The starting design is a 112-residue nanobody that sits against the strands of its target, a Late embryogenesis abundant protein LEA-2 subgroup domain-containing protein from Marinifilaceae. Every structure and outcome here is a computed prediction, untested at the bench.

Target sequence: MKKTLFILFAMVVGFTSCDKVNDLKTKDFYDIELSKNTLVTVNTVESASLKIAETYPFSETINLGFADIEEIKDYLNKLEAVDVTSVNCKITNLTSGEIESLTISVPDLNFDFDIPTVSLNQSLFVNFSTEQLDAIANTLLLNKNLEILITGTVTEQPVSFNIEITALVDVEVEVL

Starting nanobody: EVQLVESGGGLVQAGGSLRLSCVASGIKIGFRLMAWYRQPPGNERDWVATILRDFTKYADSVKGRFTVSRDNAKNTLYLQMNSLEPEDTATYYCWDDLNKIWGQGTLVTVSS

The predicted pose of the binder on its target:
Amino acid sequence: MKKTLFILFAMVVGFTSCDKVNDLKTKDFYDIELSKNTLVTVNTVESASLKIAETYPFSETINLGFADIEEIKDYLNKLEAVDVTSVNCKITNLTSGEIESLTISVPDLNFDFDIPTVSLNQSLFVNFSTEQLDAIANTLLLNKNLEILITGTVTEQPVSFNIEITALVDVEVEVL
Amino acid sequence: EVQLVESGGGLVQAGGSLRLSCVASGIKIGFRLMAWYRQPPGNERDWVATILRDFTKYADSVKGRFTVSRDNAKNTLYLQMNSLEPEDTATYYCWDDLNKIWGQGTLVTVSS
């Protein structure tokens, strides 16, 4: 009875087949970039045991979300599906030394990824599993936001650098 | 709101041990750069120890005697203090580096 069995009779008696209407009332947006660039500054003067350690830790947080995406900002309450195809980071403007370690974490989902080789001025793949990307997608769908924590170590201080996190997503919205 | 609440301070004789706790709310400490600081009476706040995942770092004055650790299930940071000396007398503070937030502190007094 929910199927197309009521094609002719449903037109007369009051059509209620919602499954077909929902499929026809959606729009897809592809290759949406959720991106945030932040400045990381490492100056651990308060952690004054510089003579003991060869490296200095840092941490920063960013939030990726749909609020600033012009193509879909009018549809934020109508998101039906999110698919995350990739997550990348890019490091620029390192003032001195090296980034010895870099970890990209999703604390709310309790997983992370260690960047194996930290290269400057190029896109570095954050190699989350398919299951992890699906969890990220569900978080973006439900919360419209994803908190990402950026941690690691540097070889000198004081130093600063920019890090940009980009999630490439496909989005389906309900238009009517 | 991020909140840090220290506990476990008290009076202990030199050579003794204490474990301090810092219970966090509003953050997940397992991913955070966290630290212990201490303020001796009449002095400035001094760095004691830092933890970030498996990375730990200690001030020279406490290395080998103090151990920082955490229990992610309890969202609690610990400072195990062994072989305590009168010079370790201070108010001990937990620090969340990302939010730049201190706890209220817990007093440790080491008598000779």

Residues are numbered sequentially along each chain, not by an antibody scheme. In the binder's CDR1, Phe31 lies against the target around Pro107, and Leu33 meets target Pro57 and Phe58. CDR2 brings Leu52, Phe55 and Lys57 to the surface, along with Arg53, which pairs with target Asp112 and Asp114. Leu98 in CDR3 rests on a strand, while framework Trp47 leans on a target loop.

What happens when Leu52, which rests on target Thr151 and Gly152, is changed to Gln?

Prediction: The mutant underperforms badly in silico, with no reliable placement on the target. A polar amide may be a poor substitute for leucine's snug hydrophobic fit. The starting sequence remains the working design, the one each new mutant is built on and compared with.

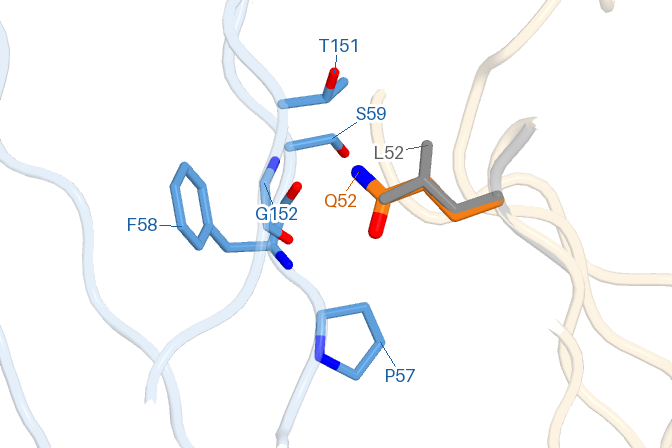
Leu52 to Gln laid onto the earlier pose, with the old side chain in gray, the new one in orange, and target residues including Pro57, Thr151 and Gly152 in blue. Each close-up shows one of several predicted models, with close polar atoms joined by dashes; the text counts only contacts that most of the models share.

What about Leu52 to Ser, Tyr58 to Val and Leu98 to Ile together? Leu52 covers target Thr151 and Gly152, Leu98 touches target Glu60 and Thr61, and Tyr58 in CDR2 makes no lasting contact.

Prediction: Predicted binding is greatly reduced, and no convincing complex forms. Serine probably leaves a gap where leucine sat, although any of the replacements could contribute.

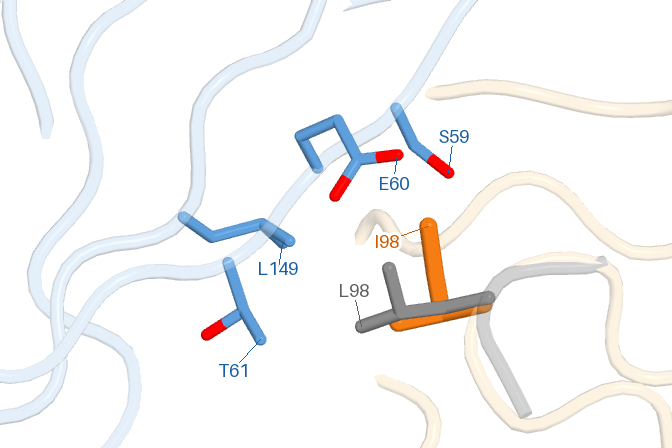
Leu98 to Ile laid onto the earlier pose, near target Ser59, Glu60 and Thr61.

How does the binder respond to Arg53 to Asn with Ala59 to Val? Arg53 hydrogen-bonds to target Thr103 and forms salt bridges with Asp112 and Asp114. Ala59, also in CDR2, has no regular partner on the target.

Prediction: This pair is predicted to be strongly deleterious, leaving the binder's position uncertain. Short, neutral asparagine cannot reproduce the salt bridges, which is a plausible cause, though the valine's effect is not separated out.

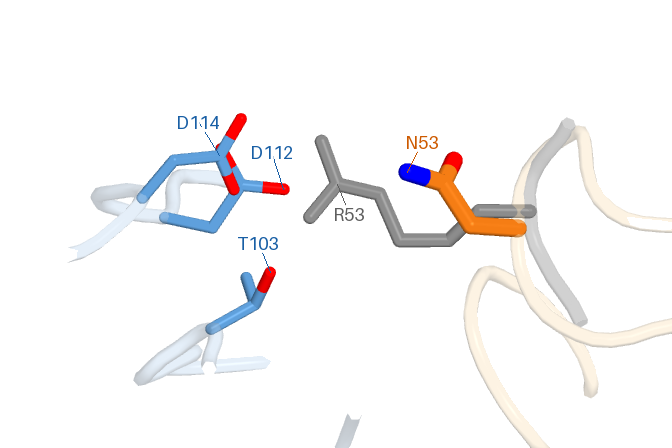
Arg53 to Asn laid onto the earlier pose, with target Thr103, Asp112 and Asp114.

What does Phe31 to Tyr do? The original ring lies against target Ser105, Pro107, Asn110 and Asp112, and the replacement adds a hydroxyl to its tip.

Prediction: The mutant is predicted to bind far more weakly. It has no dependable pose, so the contacts cannot explain why such a small addition costs so much in this sequence.

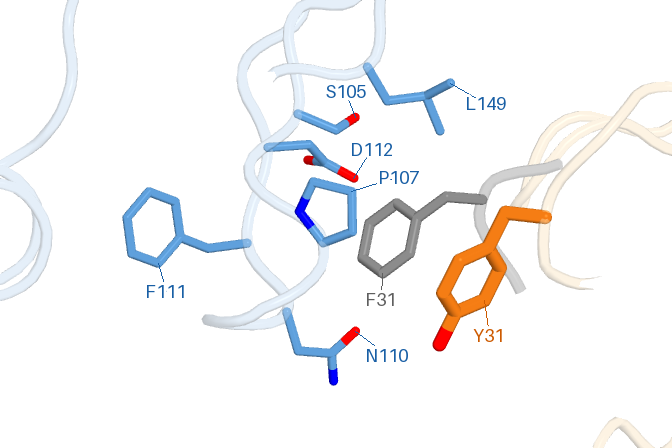
Phe31 to Tyr among target Ser105, Pro107, Asn110, Phe111 and Asp112.

What follows from Leu98 to Ala, which trims the CDR3 side chain resting on target Glu60 and Thr61?

Prediction: Predicted binding is improved, and Ala98 joins the working design. It sits against target Ser59 and Glu60, and its backbone hydrogen-bonds to Ser59. Elsewhere, binder Arg32 comes into contact with target Leu149, while binder Arg53 gives up its salt bridge to Asp112. The smaller side chain probably lets the loop's backbone approach this polar strand more closely.

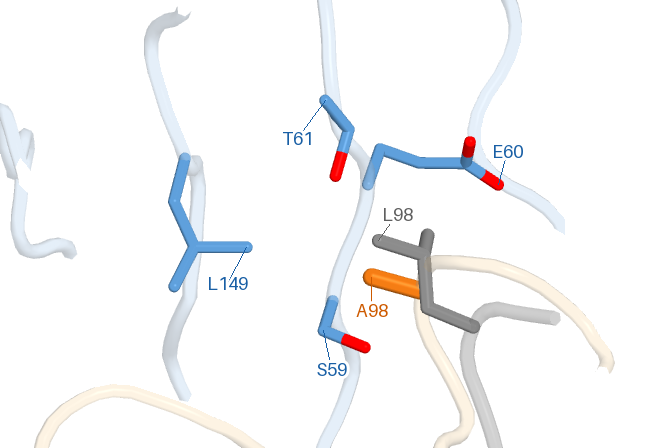
Leu98 to Ala beside target Ser59, Glu60, Thr61 and Leu149.

How do Phe31 to Gln, Leu52 to His and Asp97 to Leu fare as a set? In the working design, Phe31 touches target Ser105, Pro107 and Asn110 through Asp112. Leu52 meets target Thr151, and Asp97 in CDR3 hydrogen-bonds to target Ser59.

Prediction: The set underperforms by a wide margin in silico and finds no clear place on the target. Hydrophobic contact residues turn polar, and a hydrogen-bonding side chain turns hydrophobic, so there are several plausible causes.

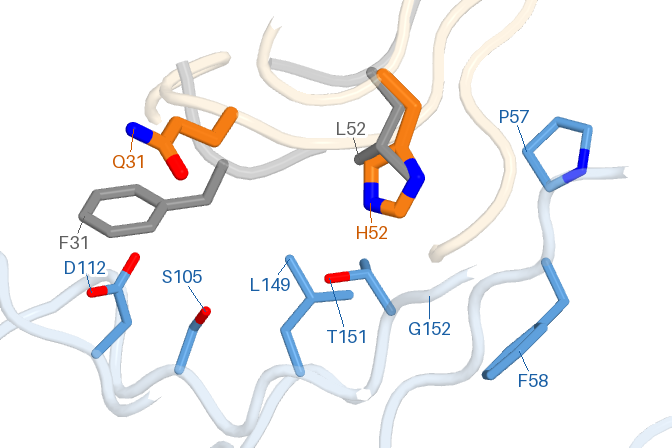
Phe31 to Gln and Leu52 to His laid onto the earlier pose, near target Pro57, Ser105, Asp112 and Thr151.

What if Arg53 to Asn is combined with Phe55 to Tyr and Ala98 to Phe? Arg53 holds target Thr103 and Asp114, Phe55 lies on target Pro57 and Thr153, and Ala98 sits against target Ser59 and Glu60.

Prediction: Much weaker binding is predicted, without a trustworthy pose. Beyond the loss of arginine's charge, a bulky ring at position 98 might push CDR3 off its strand, but the individual effects cannot be told apart.

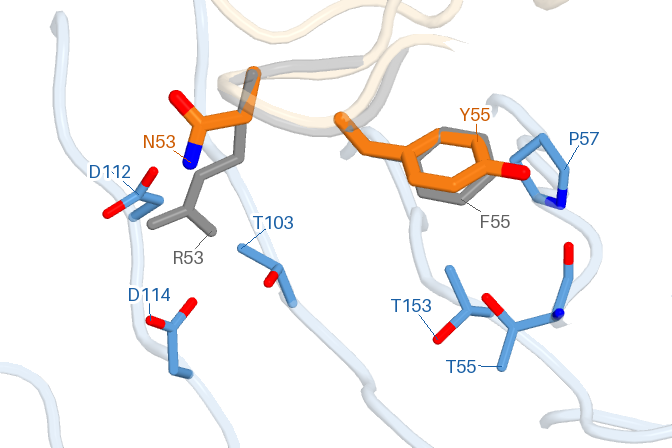
Phe55 to Tyr and Arg53 to Asn laid onto the earlier pose, near target Pro57, Thr103, Asp114 and Thr153.

How does Phe31 to Tyr behave with Ala98 in place? The phenylalanine here contacts target Ser105, Pro107, Asn110, Phe111 and Asp112.

Prediction: Once again, predicted binding is sharply reduced and the complex is poorly defined. Shortening the side chain at position 98 is evidently not enough to accommodate this tyrosine.

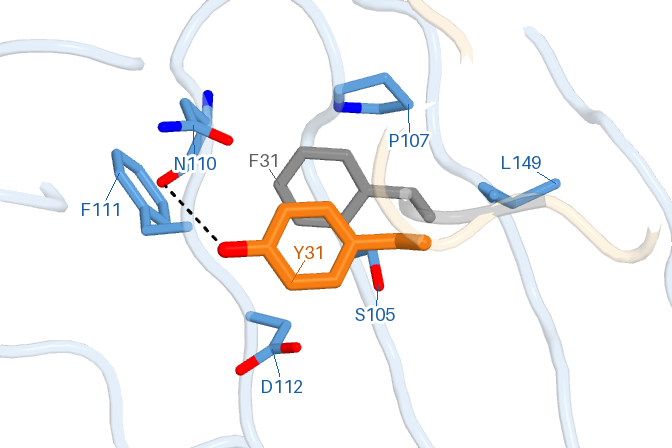
Phe31 to Tyr with target Ser105, Pro107, Asn110, Asp112 and Leu149.

What comes of Leu52 to Lys plus Lys57 to Arg? Leu52 touches target Thr151, and in the working design Lys57 forms a salt bridge with target Glu46.

Prediction: The mutant underperforms in silico, and it adopts a different pose. Lys52 pairs with target Asp28 and Glu172, while Arg57 only grazes target Lys20, Val21 and Asp23. A charge at position 52 may suit the original uncharged patch poorly. New salt bridges in another pose need not add up to a better interface.

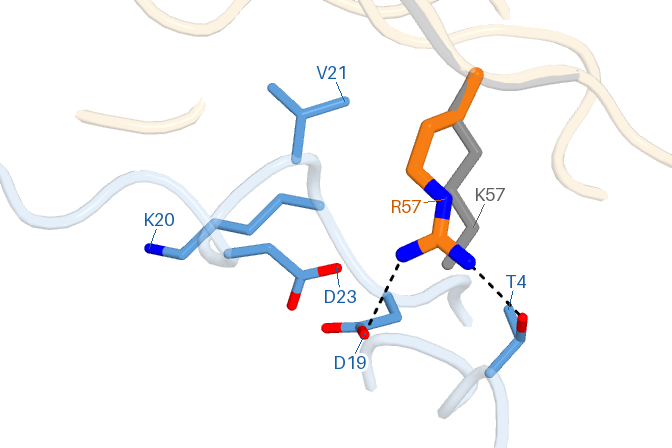
Lys57 to Arg, with the old binder laid onto the mutant's pose, near target Lys20, Val21 and Asp23.

In CDR1, what is the effect of Arg32 to Ser with Leu33 to Tyr? Arg32 leans on target Leu149, and Leu33 fits against target Pro57, Phe58 and Ser59.

Prediction: Together they are predicted to be highly deleterious, and the binder has no settled position. Tyrosine may be too large for leucine's place on the strand, serine may be too short to reach Leu149, or both.

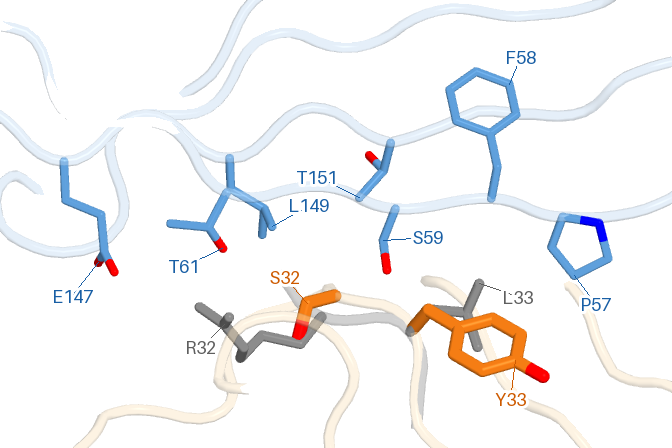
Leu33 to Tyr and Arg32 to Ser laid onto the earlier pose, by target Pro57, Phe58, Ser59 and Leu149.

What does Arg53 to Asn do by itself? The arginine's partners are target Thr103, through a hydrogen bond, and Asp114, through a salt bridge.

Prediction: This mutant is predicted to bind more weakly. Asn53 keeps no stable hold on the target, and the pose shifts. Binder Trp47 moves from target Glu46 to Ser49, and binder Phe55 leaves target Pro57. This suggests that arginine's reach and charge help fix the orientation of the whole binder.

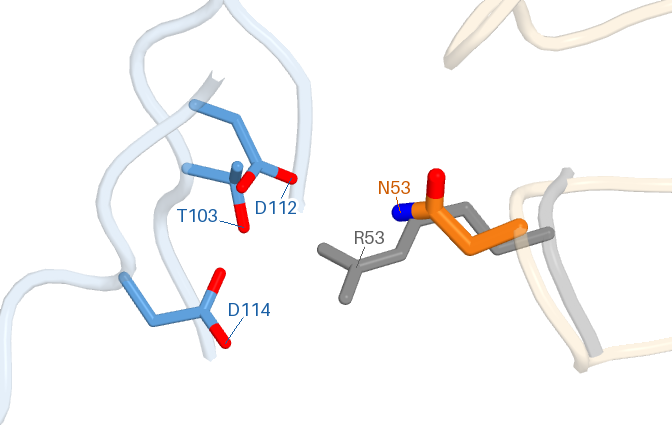
Arg53 to Asn with target Thr103, Asp112 and Asp114.

Where does Leu52 to Ile, paired with Asp97 to Tyr, leave the design? Leu52 rests on target Thr151, and Asp97 hydrogen-bonds to target Ser59.

Prediction: Predicted binding falls steeply, and no credible pose emerges. Isoleucine stays hydrophobic but branches closer to the backbone, while tyrosine puts a large ring where a small carboxylate was. Either could spoil the fit.

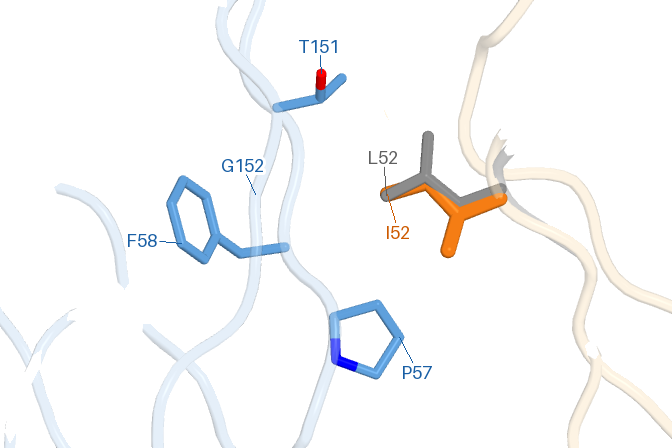
Leu52 to Ile laid onto the earlier pose, near target Pro57, Phe58, Thr151 and Gly152.

What happens when Phe31 to Tyr comes with Arg32 to Tyr? Phe31 lies on target Ser105, Pro107 and Asn110 through Asp112, and its neighbor Arg32 touches target Leu149.

Prediction: The pair far outperforms the working design in silico, and both tyrosines are carried forward. Tyr31 stays against target Pro107, Asn110 and Asp112 and hydrogen-bonds to the backbone of Asn110 and Phe111. Tyr32 covers target Pro107 and Leu149. Binder Lys28 also joins in, lying against target Asn110 and hydrogen-bonding to it and to the backbone of Asp108.

An aromatic ring probably suits the nonpolar proline and leucine better than arginine does, and it may position CDR1 so that the Tyr31 hydroxyl finds partners. Tyr31 alone is strongly unfavorable, so its effect appears to depend on its neighbor. Tyr32 is not tested alone, leaving its own share unknown.

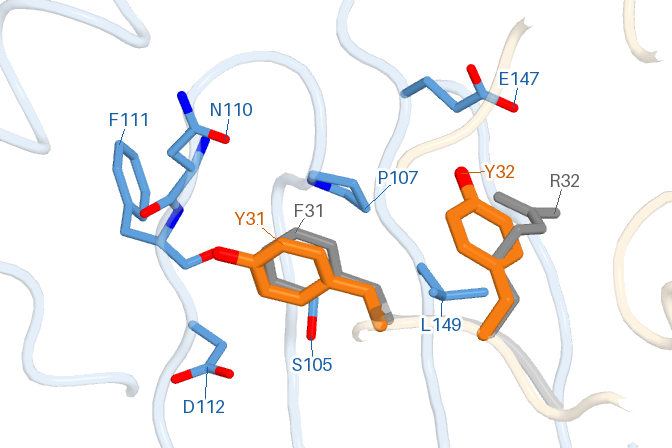
Phe31 to Tyr and Arg32 to Tyr with target Pro107, Asn110, Phe111, Asp112 and Leu149.

What about Thr56 to Ile, at a CDR2 position with no consistent target contact?

Prediction: Predicted binding is essentially unchanged, and the working design keeps threonine. Isoleucine does not engage the target either, which likely explains the neutral result.

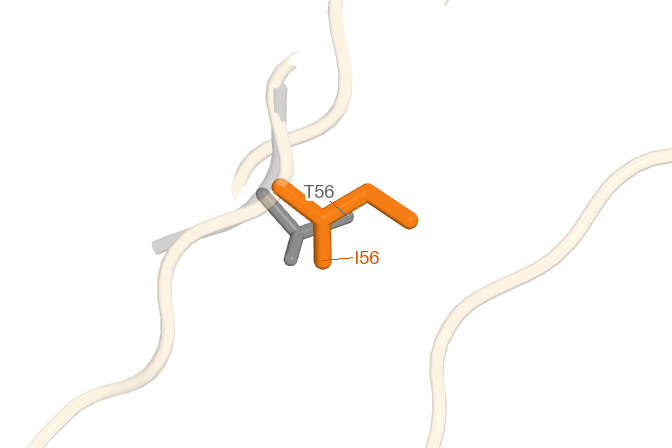
Thr56 to Ile, with no target residue close enough to be drawn.

How do Met34 to Leu, Phe55 to Ile and Thr56 to Ile act together? Phe55 lies on target Thr55, Pro57 and Thr153, whereas neither Met34 in CDR1 nor Thr56 is in regular contact with the target.

Prediction: The combination is predicted to be beneficial, and all three replacements enter the working design. Ile55 only brushes target Thr153, and Leu34 and Ile56 have no steady partners. The gains appear elsewhere, as binder Tyr31, Trp47 and Leu52 pick up target Ser105, Thr44 and Pro57, respectively. A smaller residue at 55 or altered internal packing at 34 may let the binder settle better. Ile56 is neutral alone, which points toward the other two without distinguishing them.

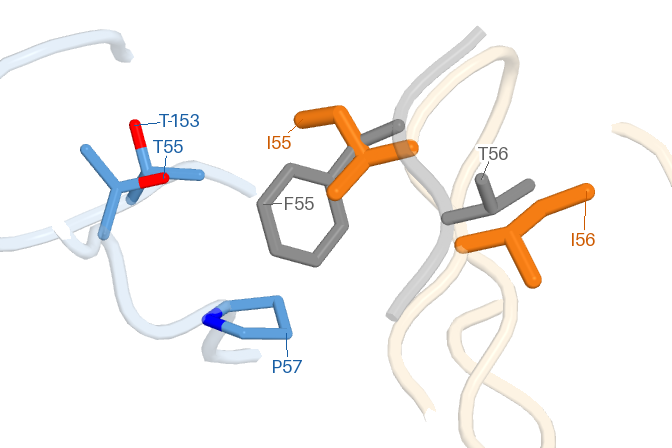
Phe55 to Ile and Thr56 to Ile with target Thr55, Pro57 and Thr153.

What results from Arg53 to Thr, where the arginine still bonds to target Thr103 and Asp114?

Prediction: Predicted binding is reduced, so arginine stays. Thr53 makes no lasting contact and, like asparagine, probably lacks both the length and the charge to engage this acidic patch.

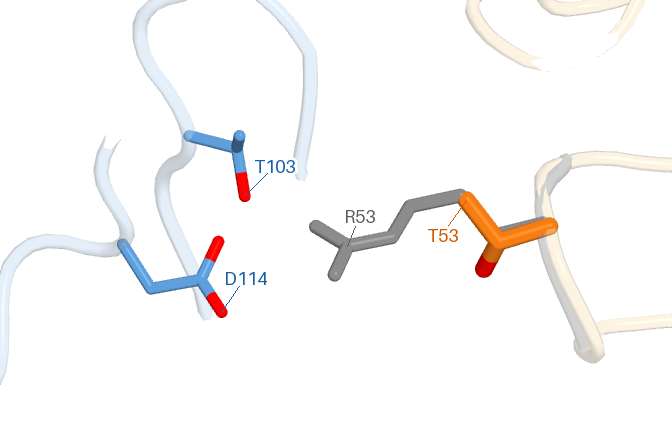
Arg53 to Thr with target Thr103 and Asp114.

The best design overall carries Phe31 to Tyr, Arg32 to Tyr, Met34 to Leu, Phe55 to Ile, Thr56 to Ile and Leu98 to Ala. It is predicted to bind far more tightly than the starting nanobody, with a confidently modeled interface.

Final sequence: EVQLVESGGGLVQAGGSLRLSCVASGIKIGYYLLAWYRQPPGNERDWVATILRDIIKYADSVKGRFTVSRDNAKNTLYLQMNSLEPEDTATYYCWDDANKIWGQGTLVTVSS

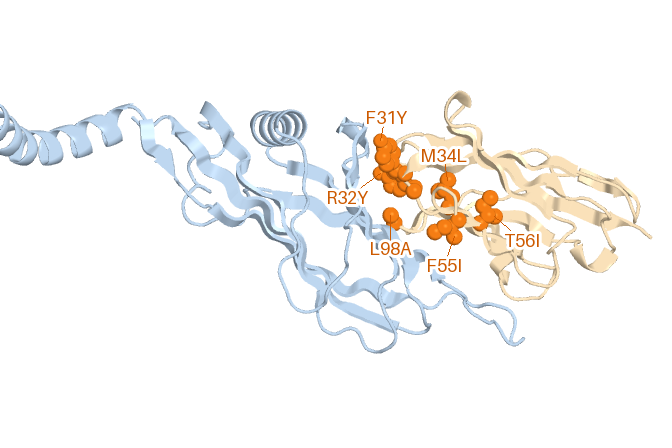
The whole final complex, with the target in pale blue, the binder in pale orange and the side chains that differ from the start as orange spheres.

Against this target, the predictions favor a binder with tyrosines at both 31 and 32, covering target Pro107 and Leu149 and bonding to nearby backbone, with binder Lys28 reaching Asn110. They favor a long, positive arginine at 53 for target Thr103 and Asp114, and a small residue at 98 whose backbone can join Asp97 in bonding to target Ser59. Leucines at 33 and 52 supply hydrophobic contact around target Pro57 and Thr151, while position 55 does not appear to need a ring. In the final model, binder Trp47 rests on target Thr44 and Glu46, and binder Lys57, Asp60 and Lys100 form salt bridges with target Glu54, Lys51 and Glu60, respectively, though none of these is probed alone.

The predictions disfavor short, neutral residues at 53, Tyr31 while Arg32 remains, and polar residues at 52, where every mutant lacking leucine underperforms but only glutamine is tested alone. Bulky replacements at 33, 97 and 98 also look unfavorable, although most of that evidence comes from mutants with several changes.